Mutating a minibinder against a UVR domain-containing protein

The starting design, a 94-residue minibinder, lay with its β-strands against the helices and C-terminal loop of a UVR domain-containing protein from Bacteroidota. All structures and outcomes here were computed rather than measured, so every verdict on binding is a prediction from a scored model of the interface.

Target: MQELKGFYDIQKMLLEPRHLFHCAEMMGSSINDQGEKLIDEKARKQYQQKILELQNDIYEAENTSDFVTAEKLQAEYDQLVEHLSRSLGLKGKTRETGGTIEKARSAITWRIRNAIARIEQHHPLLGAHLSNAIKTGILCSYQPDREVNWVTS

Starting design: MKKEKFRKGLEKIGATLIKNGVADPESAEKIVRKAAEYVDSDGDVTLTFKVENDGKEFEVSIILFKDGDQVFIISVVATENIFEPLEKFNVRRN

The two are predicted to dock like this:
């Protein structure tokens, strides 16, 4: 178990609502083996905006039972996430069992969900909020359905 | 060393409670002092305080998560109804 690391992951996400953190970055691994990022911050923000738009569009399609549209949008989302991963220097390994990105995704998901479960034991309403608002996967984020004010030290 | 960081974290929580109108200085100091008694506890701790300030009632929860010498602190501020699952949620965390 990653003792307190999941709590620090959650803290980071709460400070930047709706920001998409790549699981490899959260593990502290160098995404660019050459020591520098392959994508500038402006391009990264454009990817994040498009991915967030797709997430909302998928949610709306599912809520209106338009599953054909939802499937099409999910495919677009998956392609964009894979492209972002490659642009961050993680070429071609997102789908392989035991690959670097998959190991990071699995480890990050587990330690975040474990931390949320631990919070829920002590504060069920906060745990439920975090369970619903924290999205895990290759991209992790805090996406609350209403405004919440966080103060961190 | 861990005790100094722990106390600084609690002091920041206390200052935040005052700044946001949740607690007066006396109440914030009591919360900080009580939570500080648990710096060396063997497990996770939840402390809940009911606080009144300016005619408003708040519930402040301080949760201490322990891992050996390390502690992670979560503070949560709620009014009487803020944690009803469908209405409104306002959370403060240090």
């Amino acid at each position: 178990m990653q003792e307190l690391k999941g709590f620090y992951d959650i803290q980071k996400m709460l400070l930047e609502p709706r920001h998409l953190f790549h699981c490899a970055e959260m593990m502290g691994s160098s995404i660019n083996d050459q020591g520098e990022k392959l994508i500038d911050e402006k391009a990264r923000k454009q990817y994040q905006q498009k991915i967030l738009e797709l997430q909302n569009d998928i949610y709306e399609a599912e809520n209106t039972s338009d599953f054909v549209t939802a499937e099409k949008l999910q495919a677009e989302y998956d392609q964009l996430v894979e492209h972002l991963s490659r642009s961050l220097g993680l070429k071609g390994k997102t789908r392989e069992t035991g690959g670097t990105i998959e190991k990071a995704r699995s480890a990050i998901t587990w330690r975040i969900r474990n931390a949320i479960a631990r919070i829920e034991q002590h504060h069920p309403l906060l745990g439920a909020h975090l369970s619903n608002a924290i999205k895990t996967g290759i991209l992790c984020s805090y996406q609350p359905d209403r405004e919440v004010n966080w103060v961190t030290s | 060393m861990k005790k100094e960081k722990f106390r600084k974290g609690l002091e920041k929580i206390g200052a935040t409670l005052i700044k946001n109108g949740v607690a007066d200085p006396e109440s914030a100091e009591k919360i900080v002092r009580k939570a500080a008694e648990y710096v060396d506890s063997d497990g996770d701790v939840t402390l809940t305080f009911k606080v009144e300030n300016d005619g408003k009632e708040f519930e402040v929860s301080i949760i201490l998560f322990k891992d050996g010498d390390q502690v992670f602190i979560i503070s949560v501020v709620a009014t009487e109804n803020i944690f009803e699952p469908l209405e409104k949620f306002n959370v403060r965390r240090n």

Binder Phe65 rested among target Phe7, Arg118, Ile119 and His122, while binder Asp44 formed a salt bridge to that arginine. On the binder's fourth strand, Phe83, Phe89 and Val91 covered a nonpolar patch including target Leu125, Leu126 and Trp150. Each variant was made from, and compared with, the best design so far, called the template.

1. The variant carrying Val45→Asp, Ile63→Trp, Phe65→Trp and Pro85→Leu ranked far worse, and the template was kept. No reliable complex emerged. Binder Ile63 and Phe65, on the second strand, had both met target His122. Two tryptophans may have crowded that site, or the aspartate may have unsettled the first strand, but the effects could not be separated.

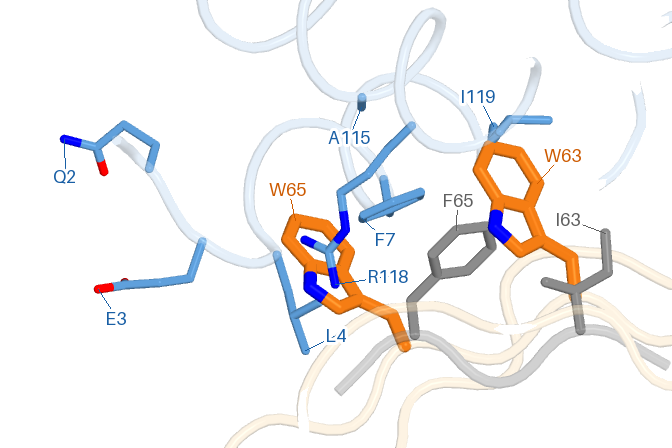
Phe65→Trp and Ile63→Trp laid onto the earlier pose near target Phe7, Arg118 and Ile119, with old side chains gray, new ones orange and target residues blue. Only one of the repeated predictions is pictured each time, with dashes for its possible hydrogen bonds; the text follows the consensus of the predictions, so the two can differ.

2. Phe72→Met was inferior by the score and was discarded. The ring had projected from the third strand onto target Phe7, Tyr8 and Gln11; with methionine, the binder's placement became uncertain. A flexible chain probably suited this aromatic surface less well.

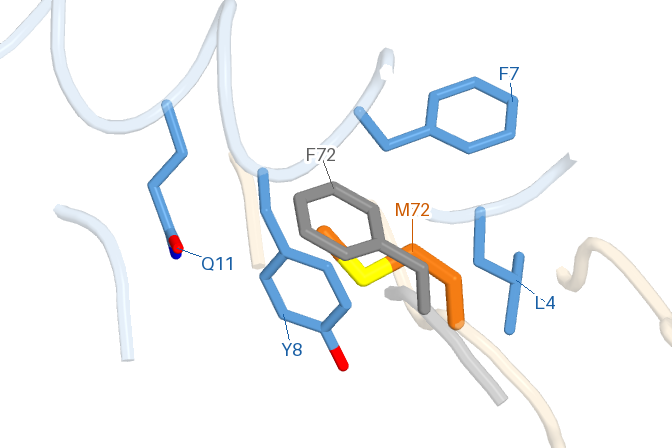
Phe72→Met beside target Leu4, Phe7, Tyr8 and Gln11.

3. Asn90→Phe ranked better and entered the template. The asparagine, on the fourth strand, had only grazed target Asn149, and the phenylalanine found no lasting partner, so the contacts left the gain unexplained.

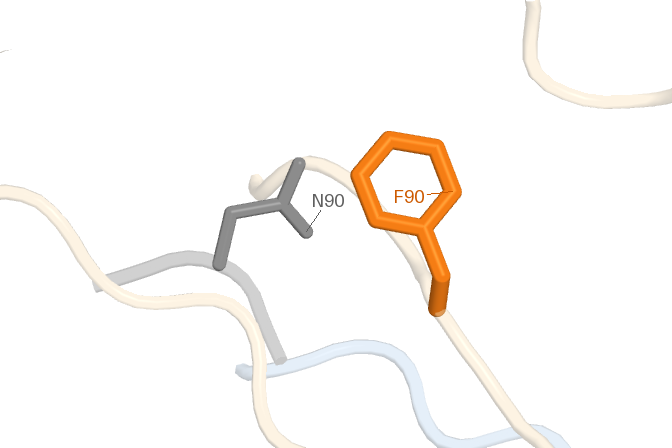
Asn90→Phe, with the old binder laid onto the new pose and no target residue near enough to show.

4. Together, Ile63→Leu, Ile82→Glu and Leu86→Gly were predicted to stabilize the complex, and all were retained. The new residues made only glancing contacts, with Leu63 loosening the former hold on target His122. However, binder Phe89 and Val91 gained backbone hydrogen bonds to target Asn149 and Val151, respectively, and binder Phe90 reached that valine. This strand-like pairing plausibly supplied the benefit, though no single mutation could be credited.

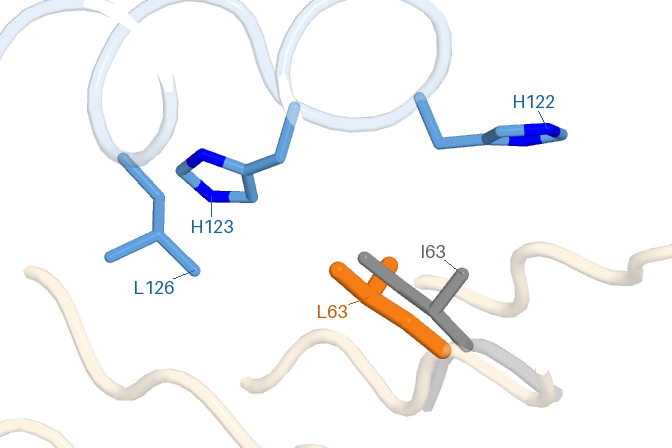
Ile63→Leu near target His122, His123 and Leu126.

5. With Asn20→Tyr, Ser27→Asp and Glu87→Gln, predicted affinity held level, and the template stood. Binder Tyr20 reached from the first helix to target Val151, and binder Gln87 formed a backbone hydrogen bond with target Asn149. Binder Asp27, like the serine, had no stable contact, while binder Arg93 left target Gln11.

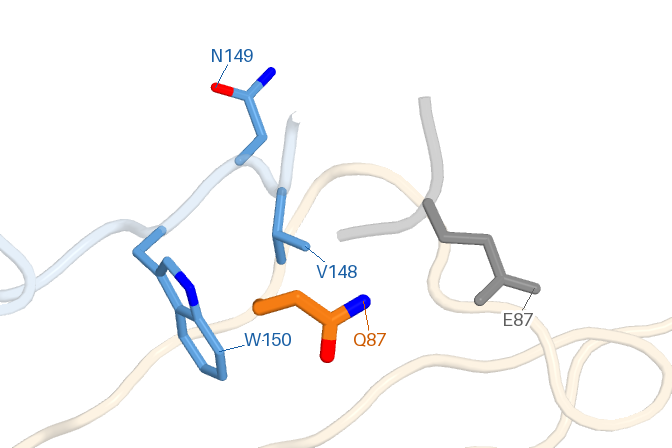
Glu87→Gln beside target Val148, Asn149 and Trp150, with the old binder laid onto the new pose.

6. Ala15→Lys, Phe83→Ile, Pro85→Leu and Lys88→Met gave a variant superior by the score, which became the template. The pose shifted. Binder Ile83 settled on target Leu125, Leu126 and Val148, giving up the phenylalanine's contacts with target His129 and Arg146, while binder Leu85 met target Asn149. Position 88, previously marginal, now laid methionine against target Gln11, Leu14 and Trp150 and hydrogen-bonded to the glutamine through its backbone. Binder Ser61 gained a hydrogen bond to target His123; binder Lys15 made no steady contact. Better burial of nonpolar surface was a likely benefit of the group.

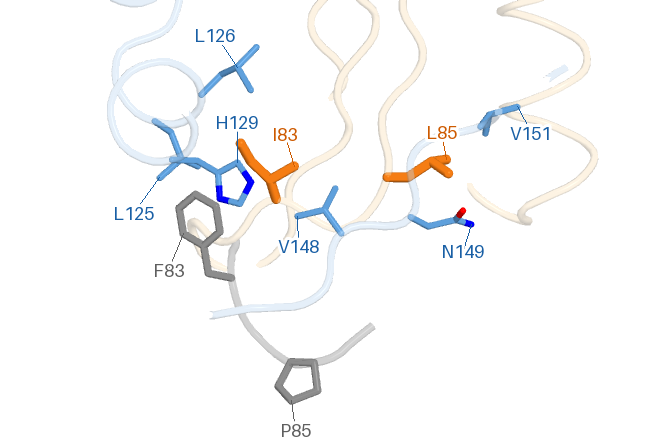
Phe83→Ile and Pro85→Leu near target Leu125, Leu126, Val148 and Asn149, with the old binder laid onto the new pose.

7. Predicted affinity fell with Phe65→Asp, Asp67→Ala, Ala78→Leu and Glu87→Leu, and none was adopted. Binder Asp65 formed a salt bridge to target Arg118 but lost the ring's packing on target Ile119 and His122, and binder Thr46 lost its hydrogen bond to that histidine. Binder Ala67 removed a like-charge approach to target Glu3, and both leucines added contacts. These gains may not have repaid the cost of putting a charge in a largely nonpolar site.

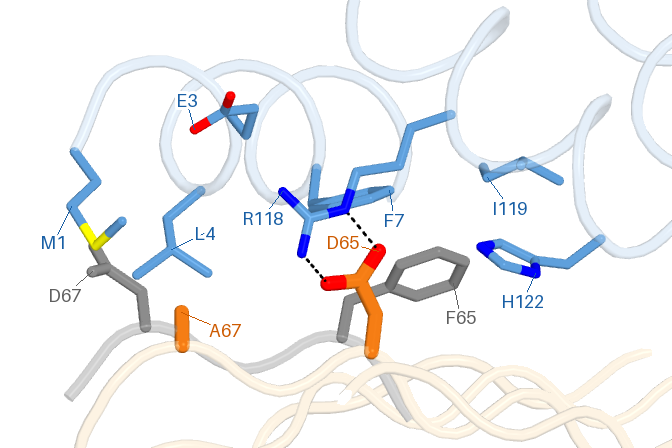
Phe65→Asp and Asp67→Ala facing target Glu3, Leu4, Phe7, Arg118, Ile119 and His122.

8. Lys66→Phe ranked about the same and was set aside. Either residue on the second strand merely brushed target Leu4 and Arg118, which suggested that a ring had little to bury there.

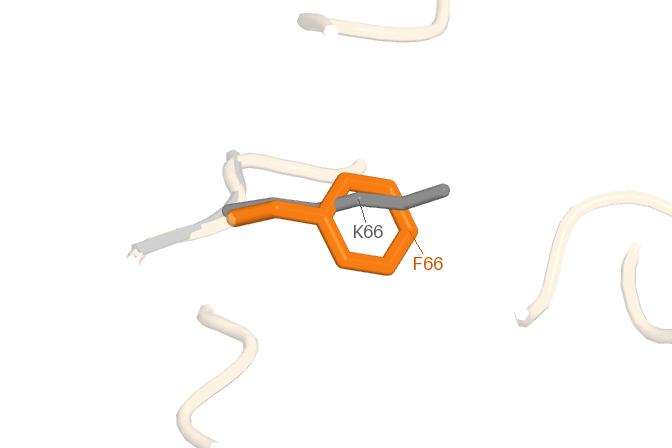
Lys66→Phe, with no target residue close enough to appear.

9. Lys5→Asn, Asn20→Tyr and Asp54→Gly left the predicted stability essentially unchanged, so the template remained. Binder positions 5 and 54 stayed out of the interface. The tyrosine again reached target Val151, and again the added contact came without a net advantage.

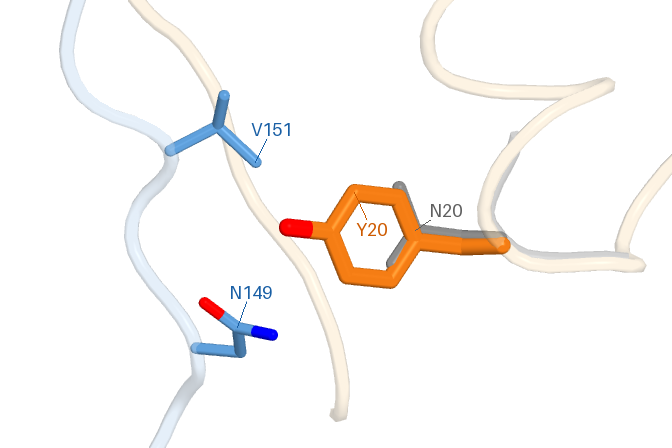
Asn20→Tyr near target Asn149 and Val151.

10. Phe89→Val was equivalent by the score and was not kept. Although binder Phe89 had originally covered target Leu126, His129 and Val148, in the shifted pose it only skimmed target Gln11, as did the valine. The ring had apparently become dispensable.

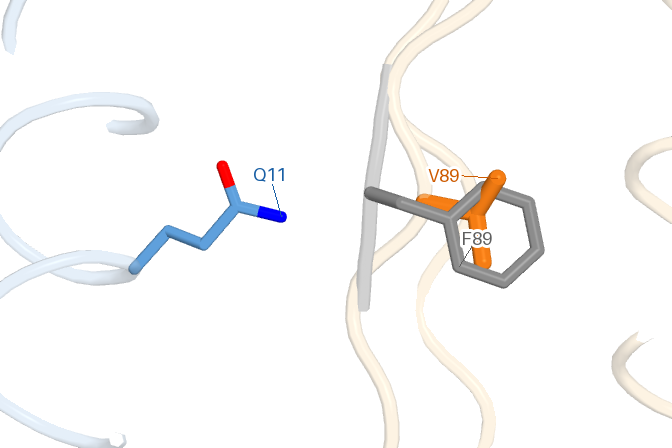
Phe89→Val beside target Gln11.

11. The combination of Asp67→Asn, Leu85→Tyr and Gly86→Val ranked level with the template, which was retained. Binder Asn67 relieved the charge clash with target Glu3, and binder Tyr85 extended to target Val151. Binder Val86 kept the glycine's backbone bonds to target Asn149 and Val151 while adding contact with target Leu126 and Trp150. Losses elsewhere, including binder Ser61's hydrogen bond, may have offset these gains.

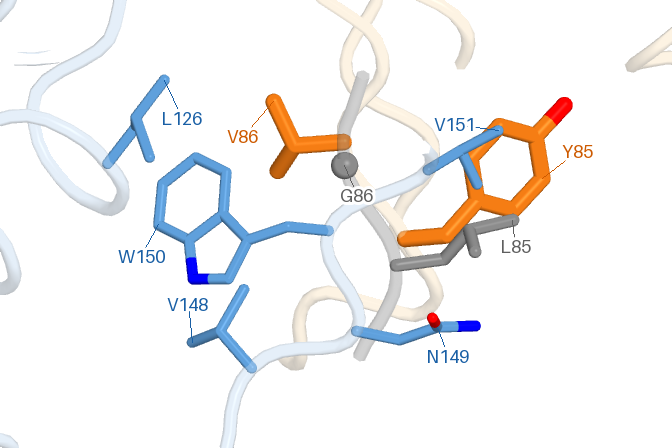
Gly86→Val and Leu85→Tyr along target Leu126, Asn149, Trp150 and Val151.

12. For Leu63→Gln, Glu82→Pro and Phe90→Tyr, predicted affinity scarcely moved, and none was carried forward. Binder Gln63 sat more loosely than leucine against target His123, and proline gave up the glutamate's salt bridge to target Arg146. Binder Tyr90 kept the old ring's contact with target Tyr8 but not with target Leu4. None of the lost interactions seemed essential.

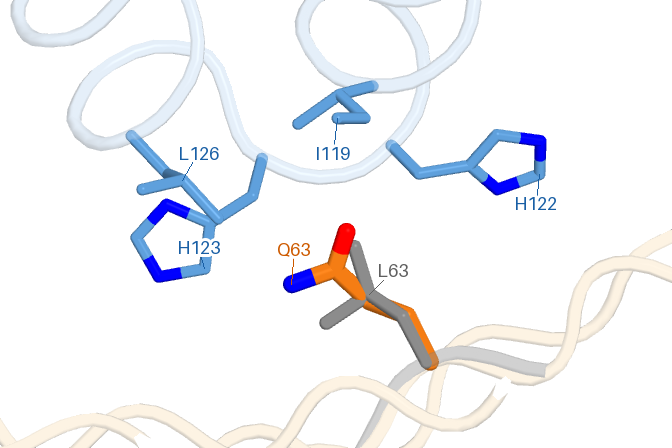
Leu63→Gln among target Ile119, His122, His123 and Leu126.

13. Ala78→Val was predicted to destabilize the complex greatly and was rejected. The alanine, on the third strand, had lightly touched target Leu125; with valine, no dependable pose was found. Size alone was an unlikely cause, because leucine had reached the target from here in variant 7. Branching next to the backbone may have fitted poorly.

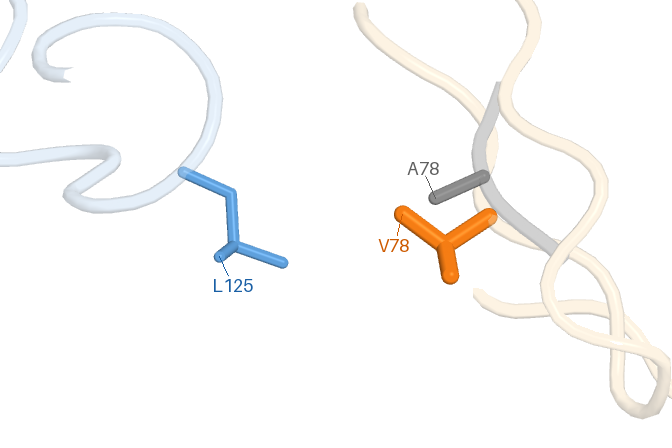
Ala78→Val next to target Leu125.

14. Phe72→Leu, Glu82→Val and Glu84→Gln were neutral by the score, leaving the template in place. Binder Leu72 held target Phe7 but released target Gln11. Unlike the earlier methionine, it was tolerated, although the pose and accompanying mutations differed. Binder Val82 lost the salt bridge to target Arg146, while binder Gln84 preserved a backbone bond to target Asn149, which required no particular side-chain charge.

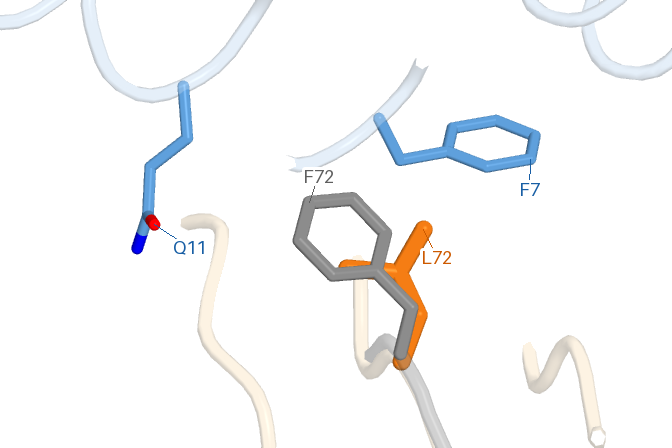
Phe72→Leu beside target Phe7 and Gln11.

15. Phe65→Leu, Leu85→Lys and Met88→Leu produced a similar ranking and were not adopted. Binder Leu65 covered less than the ring but still met target Phe7 and His122, suggesting that a smaller nonpolar group could serve. Binder Lys85 maintained contact with target Asn149. Binder Leu88 lost target Leu14, kept target Gln11 and Trp150, and added backbone bonds to target Val151 and Thr152.

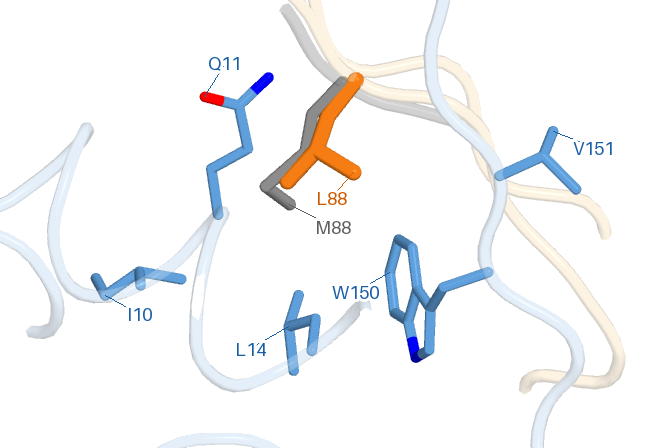
Met88→Leu among target Ile10, Gln11, Leu14, Trp150 and Val151.

The best design overall was variant 6, which ranked far better than the start and had a confidently predicted interface. It combined Ala15→Lys, Ile63→Leu, Ile82→Glu, Phe83→Ile, Pro85→Leu, Leu86→Gly, Lys88→Met and Asn90→Phe.

Final design: MKKEKFRKGLEKIGKTLIKNGVADPESAEKIVRKAAEYVDSDGDVTLTFKVENDGKEFEVSILLFKDGDQVFIISVVATENEIELGEMFFVRRN

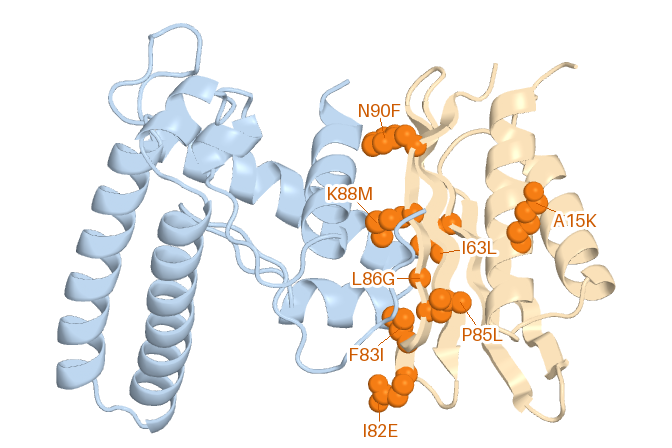
The final complex, with the target pale blue, the binder pale orange and side chains that differ from the start as orange spheres.

Against this target, the predictions favored broad nonpolar coverage beside a backbone-paired strand. At binder positions 65 and 72, facing target Phe7, they supported phenylalanine, with leucine tolerated in combination. Aliphatic side chains at binder positions 74, 76 and 83 covered target Leu126 and its neighbors, methionine or leucine at 88 met target Trp150, and an aromatic ring at 90 met target Tyr8. Binder positions 84 and 86 paired with the target's C-terminal loop through their backbones and accepted more than one side chain.

Among the polar contacts, binder Asp44 remained paired with target Arg118, whereas the salt bridge from binder Glu82 appeared optional. The predictions argued against valine at binder position 78 and, in the starting pose, methionine at 72. Less directly, because other mutations accompanied them, they disfavored aspartate at 65 and paired tryptophans at 63 and 65.